# Fitting an antibody to a mixed surface on a cupin domain

A surface that mixes charges with aromatic rings poses a chemical problem. Covering a ring releases water favorably, but covering a charge is costly unless a polar partner replaces that water. The site on our target, a cupin domain-containing protein from the Terrabacteria group, sets lysines and glutamates beside tryptophan, tyrosine and proline.

Target sequence: MTQIPEGVQSGWHYHPGEEVGYILAGTVEMHVKGREPVILAAGDGFLIPPRTPHNAKDVGPGTGQMLSVYLVDPTEPVSTLVDERSDEHSAWNG

Starting antibody Fv: VH: QVQLVQSGAEVKKPGASVKVSCETSGYTYTGDVISWVRQAPGHGLEWMGWILLNDGETNYAQKLQGRVTMTTDTSTSTAYMELRSLRSDDTAVYYCARDDIFAGTMAYWGQGTLVTVSS VL: DIQMTQSPSSVSASVGDRVTITCRASQGISNFLAWFQHKPGKAPKLLIYAADKLQSGVPSRFSGSGSGTDFTLTISSLQPEDFATYYCQQYYSFPYTFGQGTRLEIK

The predicted pose of the binder on its target:
């Protein structure tokens, strides 16, 4: 489960396989490379294609909460692009 | 190391078409876009559109819709931008650019291609 | 389309000066704002992304700030190589758009 504090972003990243997810709480603006941003609220699902950069931003009051499932080859890392400070927070890289 | 190398300068007459190529190297990532940006003499930068490299999906600036086609050839790692029905105000330097995943915007640029449209 | 308006259109400054350039979006763009440096005969160079993040390899005298509609690029101590035209660019929504540019000239 991923939590995004109010006004924070996950940062641009991608996964080798599909990400299928669901908004559990809050309001998230999802930016996916090649698409317009969309607003997702609790109860909304989303799909991120393989190796497609995306960035989730909390835009509502409170913390955005997402549950994600990744369909990846078990021999590959779940996230391929990582900020130099990637292990500090899962929030927006900066 | 990502490198974008564009085709050479072109001189065209009004009504003709031009096709600019952008050959990429160090280009192993397929989930991003090649953007095209132009600058007419005495003017600022203008975003023309992009093509998503993995499936060829495009998004064009509305003012160019109908006159521009962006394509790729994955076997040669080359992106193309074709602008049709050229007018004198299409005279510009045309750039291709690739996003930096981390930045989410155009970090790597080709050297530019001058296209001159003169009657 | 989101209009990006830069101010001033040009700045005349000396080496060592602090220079501030502003950029206003016609609607909210969160922090999806980049700054580019462009010199004649060269490709544009990304300086700042996400409004305030410094691109790799860019000197720390460059900084950005702002969110929503109002953004600022600051050069804390101008160097000879900084004379160029500067553009802001929104990448929030299609079509992506640039400001009209700010020309920074040596006094």
């Amino acid at each position: 489960m991923t939590q995004i504090p109010e006004g924070v972003q996950s940062g641009w990243h991608y996964h080798p396989g599909e990400e299928v997810g669901y908004i559990l709480a809050g309001t998230v603006e999802m930016h996916v490379k090649g698409r317009e941003p969309v607003i997702l609220a609790a109860g909304d699902g989303f799909l991120i294609p393989p190796r497609t950069p995306h960035n989730a931003k909390d835009v509502g009051p409170g913390t955005g909460q997402m549950l994600s499932v990744y369909l990846v080859d078990p021999t590959e890392p779940v996230s391929t692009l990582v900020d130099e400070r990637s292990d500090e927070h899962s929030a927006w890289n900066g | 190391q990502v490198q974008l190398v564009q085709s050479g300068a072109e001189v065209k007459k009004p009504g003709a078409s031009v096709k600019v190529s952008c050959e990429t190297s160090g280009y192993t990532y397929t989930g991003d876009v090649i953007s095209w940006v132009r600058q007419a003499p005495g003017h600022g930068l203008e975003w023309m559109g992009w093509i998503l490299l993995n499936d060829g999906e495009t998004n064009y600036a509305q003012k160019l819709q109908g006159r521009v086609t962006m394509t790729t050839d994955t076997s040669t790692s080359t992106a193309y931008m074709e602008l049709r029905s050229l007018r004198s105000d299409d005279t510009a330097v045309y750039y291709c650019a690739r996003d930096d995943i981390f930045a989410g915007t155009m970090a790597y640029w080709g050297q530019g291609t001058l296209v001159t449209v003169s009657s | 389309d989101i209009q990006m308006t830069q101010s001033p259109s040009s700045v005349s400054a000396s080496v060592g000066d602090r220079v501030t350039i502003t950029c206003r979006a016609s609607q909210g763009i969160s922090n999806f704002l980049a700054w580019f440096q462009h010199k004649p005969g060269k490709a544009p160079k990304l300086l700042i992304y996400a409004a305030d993040k410094l691109q790799s390899g860019v000197p720390s005298r460059f900084s950005g700030s702002g969110s929503g509609t109002d953004f600022t690029l600051t050069i804390s101590s101008l160097q000879p190589e900084d004379f160029a035209t500067y553009y802001c660019q929104q990448y929030y929504s299609f079509p992506y758009t640039f400001g009209q540019g700010t020309r920074l000239e040596i006094k």

All structures and binding effects here are inferred by computation, not observed. Numbering runs sequentially along each chain rather than by an antibody scheme. Binder residues are marked heavy or light; unmarked residues belong to the target. Each round edits the reference, the best design so far.

## The heavy loops and their light-chain neighbors

Round 1 makes heavy D99T in CDR-H3, where the aspartate forms a salt bridge with target K33. The edit is predicted to impair binding, and the starting design remains the reference. No reliable pose emerges, but a likely cause is that neutral threonine cannot offset the lysine's charge.

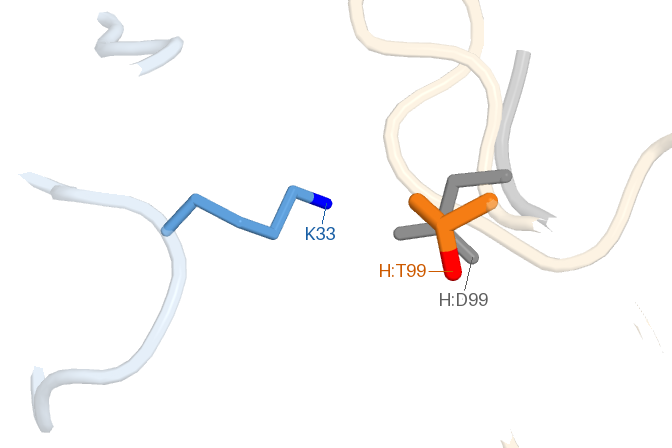
Heavy D99T beside target K33, overlaid on the reference pose, with the old side chain gray, the new one orange and the target blue. Here and below, any dashes link polar atoms that lie close in one sampled model; a bond that most other predictions lack is treated as absent in the text.

Round 2 combines heavy V33I, heavy G104A and light N31F. The valine rests against K33, the glycine's backbone hydrogen-bonds to that lysine, and the asparagine hydrogen-bonds to Q9. The variant ranks lower and is dropped. Its placement is uncertain, so crowding at K33 and a lost bond to Q9 are only possibilities.

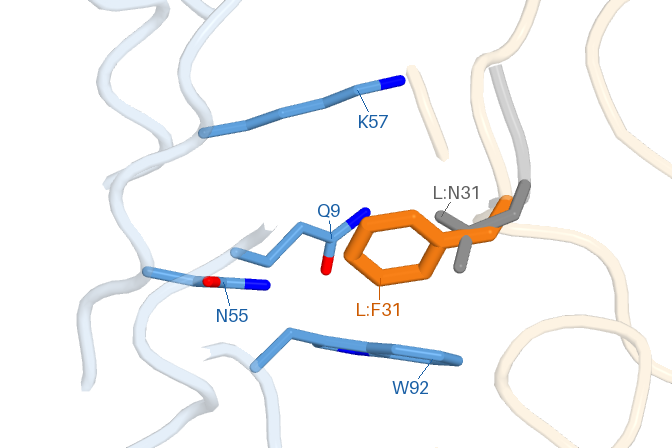
Light N31F on the reference pose, with target Q9, N55 and K57.

Round 3 tries heavy I101V, F102M and G104R with light A50G. The isoleucine lies against Y14 and P53, the phenylalanine grazes W12 and N93, the glycine bonds to K33, and the alanine has no consistent partner. The set is predicted to be damaging and is discarded. No dependable pose results, though arginine near K33 could bring repulsion.

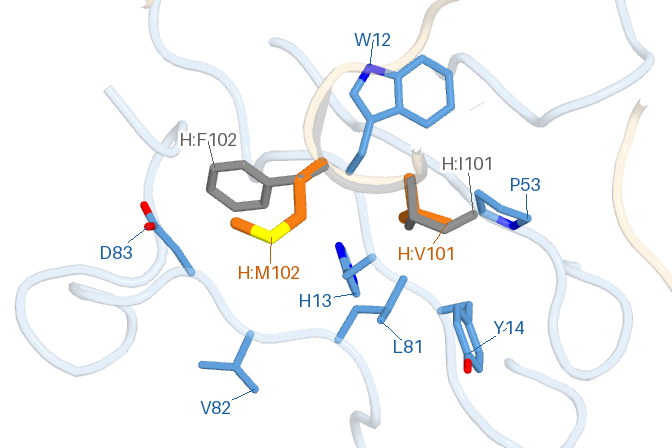
Heavy F102M and I101V on the reference pose, with target W12, Y14 and P53.

Round 4 makes heavy D32E, L52Y and D99G with light F94Y. The first two positions skim K33, heavy D99 pairs with it, and light F94 covers G34 and R35 while its backbone bonds to E36. This design ranks lower, leaving the reference unchanged. It cannot be placed reliably; losing heavy D99 is again a suspect.

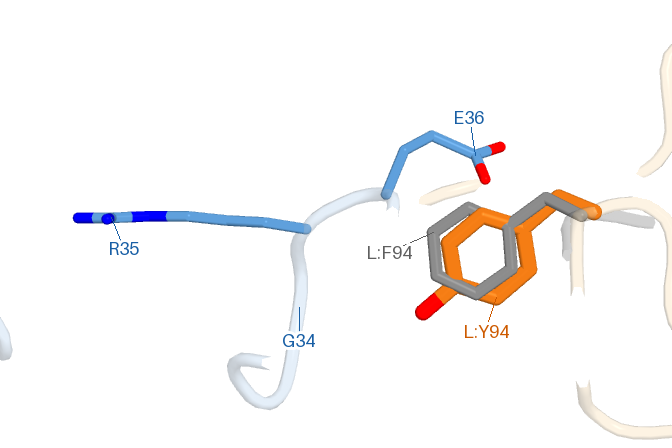
Light F94Y on the reference pose, with target G34, R35 and E36.

Round 5 brings heavy G31A, D32Y and I101V with light S93A. The glycine brushes K33 and R51 through P53, the aspartate skims K33, the isoleucine meets Y14 and P53, and the serine hydrogen-bonds to E36. The combination is predicted to diminish binding and is not kept. The pose is unresolved, but deleting the serine hydroxyl or shortening the isoleucine may contribute.

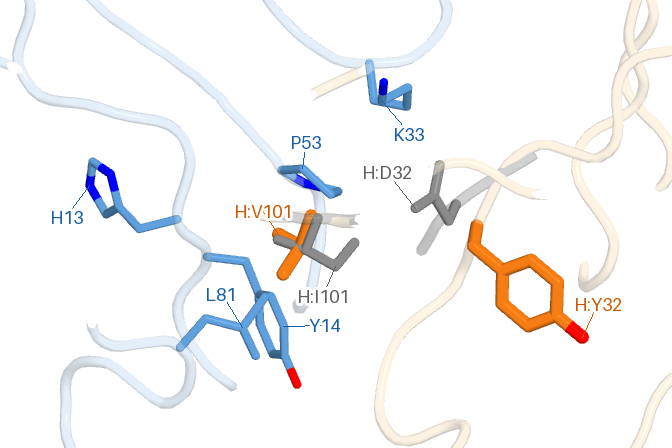
Heavy I101V and D32Y on the reference pose, with target Y14, K33 and P53.

Round 6 makes heavy I101L, heavy F102H and light F94I. The old residues respectively contact Y14 and P53, graze W12 and N93, and lie along G34 through E36. The edits are predicted to improve binding, and all three enter the reference.

In a shifted pose, heavy L101 adds W12 to Y14 and P53, while heavy H102 only brushes W12. Light I94 rests on E36 without the former backbone bond, and heavy Y29 leaves R51. Leucine's different branching may fit the ring-rich patch better, although its effect is not isolated.

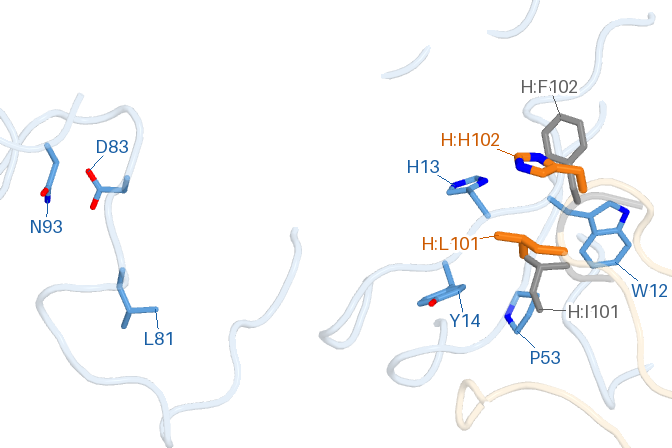
Heavy I101L and F102H with target W12, H13, Y14 and P53.

## The light loops and heavy CDR-H2

Round 7 combines heavy L52F with light S30N, N31D and P95L. The leucine now touches G34, the serine hydrogen-bonds to K57, the asparagine bonds to Q9, and the proline makes no lasting contact. The set is predicted to boost binding greatly and becomes the reference.

The pose moves again. Heavy F52 lies against K33, T52 and P53. Light N30 bonds to E29 and leans on K57, light D31 forms a salt bridge with K57, and light L95 stays unengaged. Elsewhere, heavy D32 gains a salt bridge to K33, light F32 reaches W12, and heavy Y29 replaces heavy G31 in bonding to the R51 backbone. Better pairing of the lysines with acids is a plausible reason, but the credit belongs to the whole set.

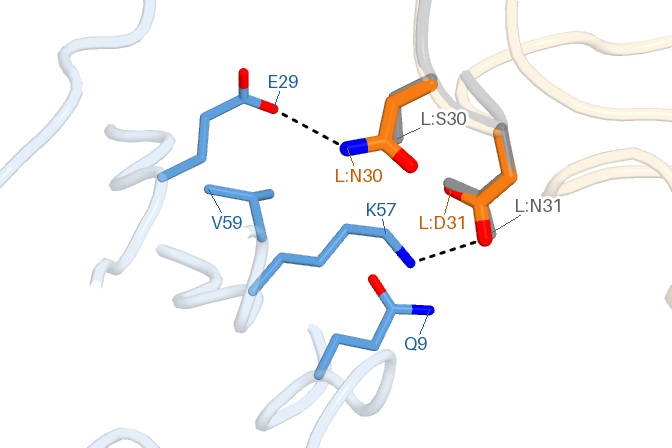
Light S30N and N31D with target Q9, E29 and K57, the old binder overlaid on the new pose.

Round 8 tests light Y91W, at a CDR-L3 position with no consistent target contact. It ranks lower and is set aside. The tryptophan reaches W12, and heavy D32 gains packing on K33, but heavy L101 trades H13 for V82 and light I94 loses G34. The larger ring may gain its contact by disturbing the surrounding fit.

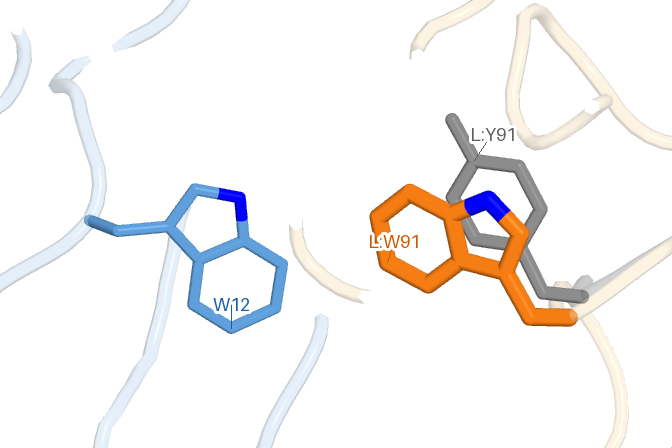
Light Y91W with target W12.

Round 9 makes heavy F52W and G104F with light F32Y and Y92N. Heavy F52 covers K33, T52 and P53; heavy G104 now just skims W12 and K33. Light F32 meets W12 and H31, while light Y92 bonds to E29 and lies against E29, H31 and P37. The variant is predicted to be severely damaging and is dropped. With no trustworthy pose, we can only suspect excess bulk near K33 or the missing tyrosine.

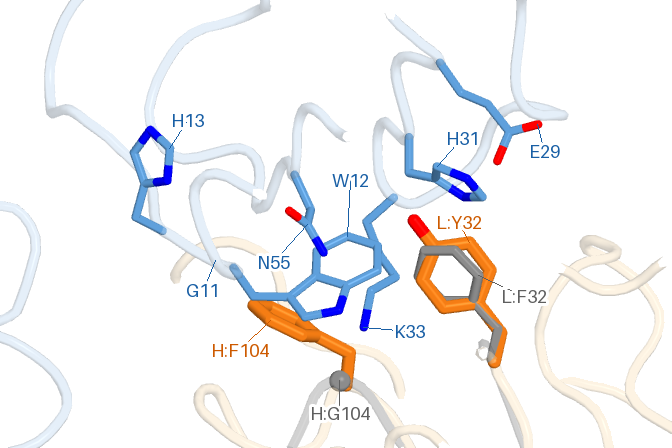
Light F32Y and heavy G104F on the reference pose, with target W12, H31 and K33.

## Around target W12 and Y14

Round 10 tries heavy T28I and Y29N with light D31T and Y92E. Heavy T28 grazes the target's C-terminal tail, and heavy Y29 contacts Y14, R51 and P53, bonding to the R51 backbone. Light D31 pairs with K57, and light Y92 spans E29, H31 and P37. The design ranks far lower and is discarded. Its pose is uncertain, but it gives up aromatic packing and a salt bridge, and may set an acid against E29.

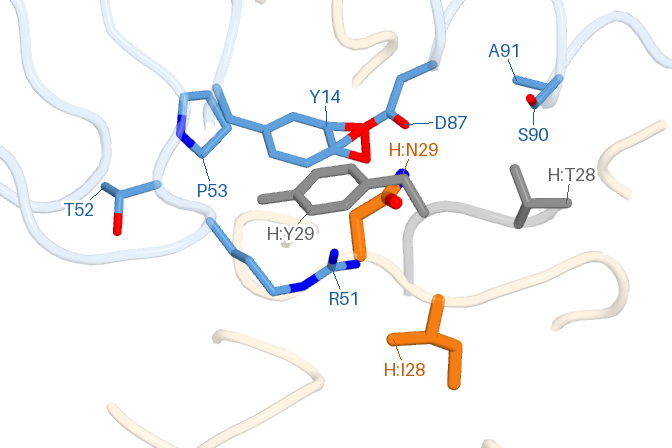
Heavy Y29N and T28I on the reference pose, with target Y14, R51, P53 and S90.

Round 11 isolates heavy L101S. The leucine sits against W12, H13, Y14 and P53. The edit is predicted to impair binding sharply, so leucine stays. Serine retains only Y14 and, amid other rearrangements, heavy N54 loses its bond to the R51 backbone. A small polar side chain probably cannot cover this broad patch of rings.

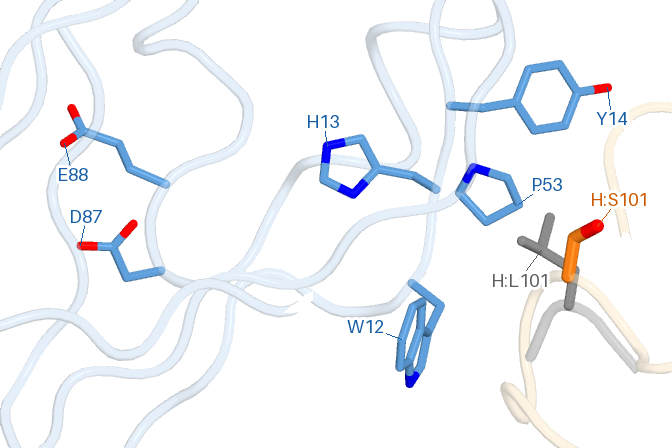
Heavy L101S with target W12, H13, Y14 and P53.

Round 12 isolates light F32S. The phenylalanine sits against W12 and H31. The edit is predicted to be advantageous and joins the reference. As the pose shifts, the serine hydrogen-bonds to K57, light D31 gains a bond to Q9, and light N30 comes off K57. This position borders both rings and polar groups, and a small hydroxyl side chain may let CDR-L1 settle toward the latter.

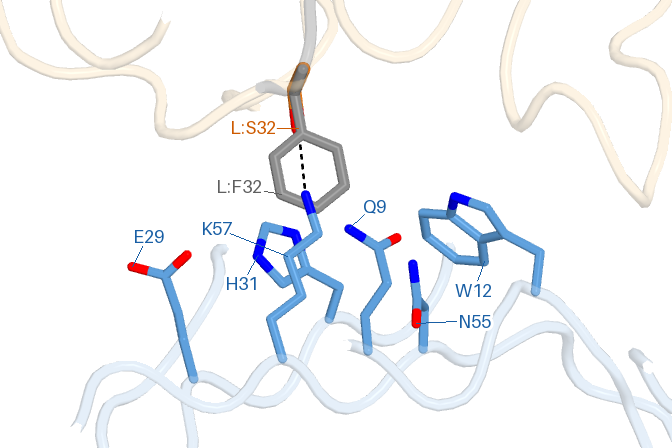
Light F32S with target Q9, W12, H31 and K57.

Round 13 combines heavy Y29F, heavy L101D and light I94A. The tyrosine engages Y14, R51 and P53, the leucine covers W12 through Y14 and P53, and the isoleucine now follows G34 through E36. The set is predicted to diminish binding greatly and is not kept.

In an altered pose, heavy F29 has no stable contact, heavy D101 merely grazes W12, and light A94 keeps G34 and the backbone bond to E36. Some contacts form elsewhere, but heavy D32 and F52 let go of K33. Placing a charge against the rings is a likely cost, consistent with round 11.

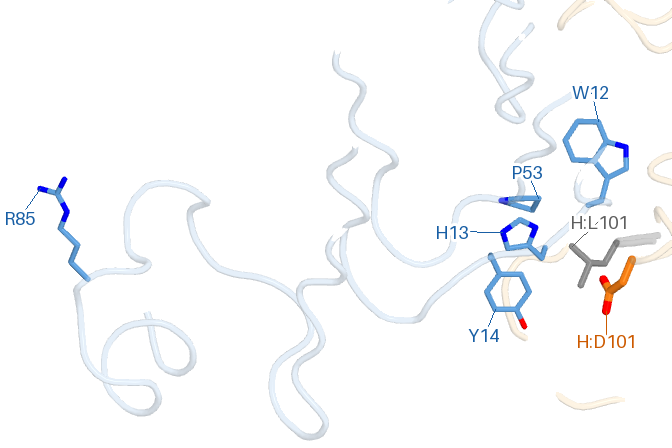
Heavy L101D with target W12, H13, Y14 and P53.

## The target's R51 loop and the stretch from E29 to P37

Round 14 makes heavy T30N, F52S, A103G and G104R. The threonine brushes R51, the phenylalanine rests on K33 and T52, the alanine skims W12, and the glycine's backbone again bonds to K33. The variant ranks far lower, and the reference stands. The binder shifts: heavy N30 meets R51 and heavy G103 still skims W12, but heavy S52 and R104 find no steady partners, and heavy Y29 loses Y14 and R51. Weaker enclosure of K33 is probably part of the cost.

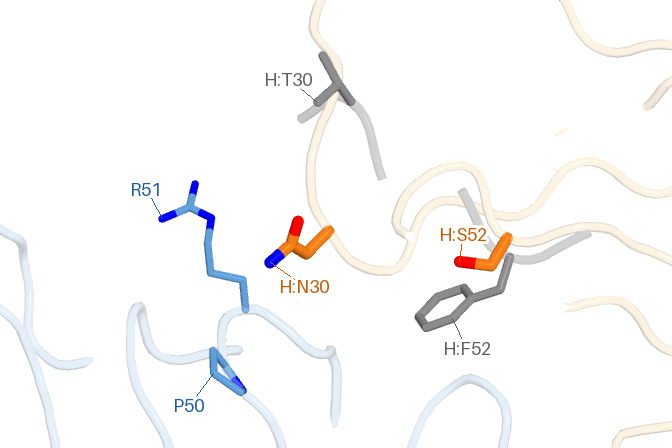
Heavy T30N and F52S with target P50 and R51, the old binder overlaid on the new pose.

Round 15 joins heavy T28I to light N30D, I94K and Y96F. The threonine grazes R85, the asparagine bonds to E29, the isoleucine follows G34 through E36, and the tyrosine brushes K33. The set is predicted to be strongly damaging and is dropped. No reliable pose is available, though aspartate near E29 and lysine near R35 could each meet repulsion.

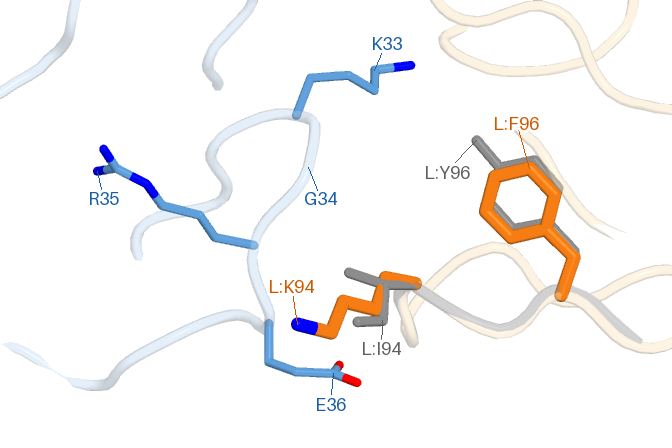
Light I94K and Y96F on the reference pose, with target K33 through E36.

Round 16 tests light Y92L, replacing the tyrosine that bonds to E29 and lies across E29, H31 and P37. It ranks far lower, so tyrosine stays. Leucine holds only P37, and a new salt bridge from heavy E57 to R35 does not compensate. The site appears to need a flat ring with a polar tip.

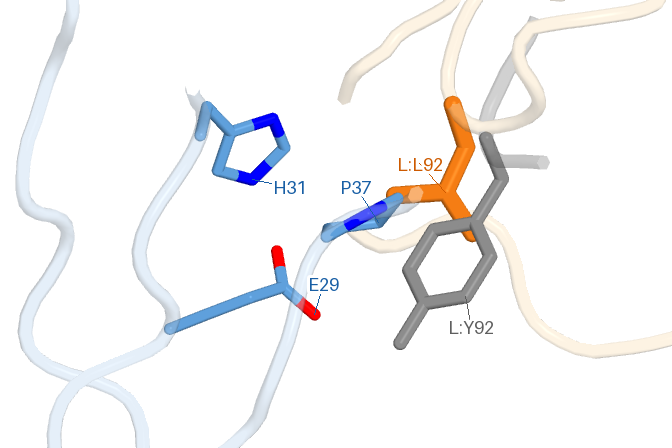
Light Y92L with target E29, H31 and P37.

## The interface as a whole

The best design carries the edits of rounds 6, 7 and 12: heavy L52F, I101L and F102H, and light S30N, N31D, F32S, F94I and P95L. It ranks far higher than the start, and its interface is predicted with confidence.

Final sequence: VH: QVQLVQSGAEVKKPGASVKVSCETSGYTYTGDVISWVRQAPGHGLEWMGWIFLNDGETNYAQKLQGRVTMTTDTSTSTAYMELRSLRSDDTAVYYCARDDLHAGTMAYWGQGTLVTVSS VL: DIQMTQSPSSVSASVGDRVTITCRASQGINDSLAWFQHKPGKAPKLLIYAADKLQSGVPSRFSGSGSGTDFTLTISSLQPEDFATYYCQQYYSILYTFGQGTRLEIK

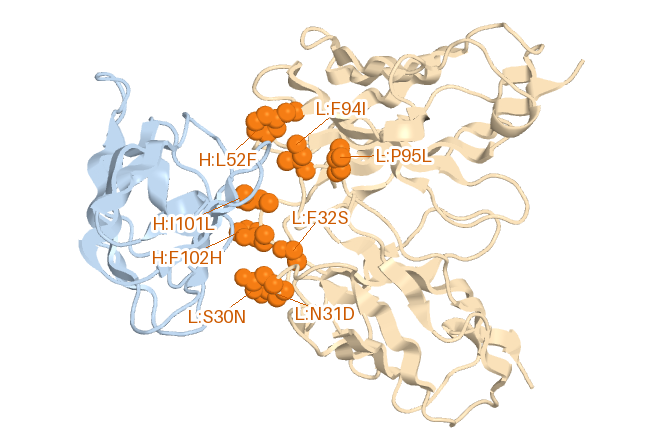
The final complex, with the target pale blue, the binder pale orange and side chains that differ from the start as orange spheres.

The predictions favor acidic partners for the target's lysines. K33 takes heavy D32 and D99, with packing from heavy V33 and F52 and a backbone bond from heavy G104. K57 takes light D31 and the small, polar light S32. The glutamates pair with neutral hydrogen-bond donors: light N30 and Y92 at E29, and light S93 and the light I94 backbone at E36. The patch around W12, Y14 and P53 favors leucine at heavy 101, with heavy Y29 alongside, reaching to R51.

Single edits argue most directly against removing the charge at heavy 99, making heavy 101 small and polar, enlarging light 91, or replacing light Y92 with an aliphatic residue. More tentatively, since the evidence comes from combined edits, the predictions disfavor bulk at heavy 104 and acids facing target E29.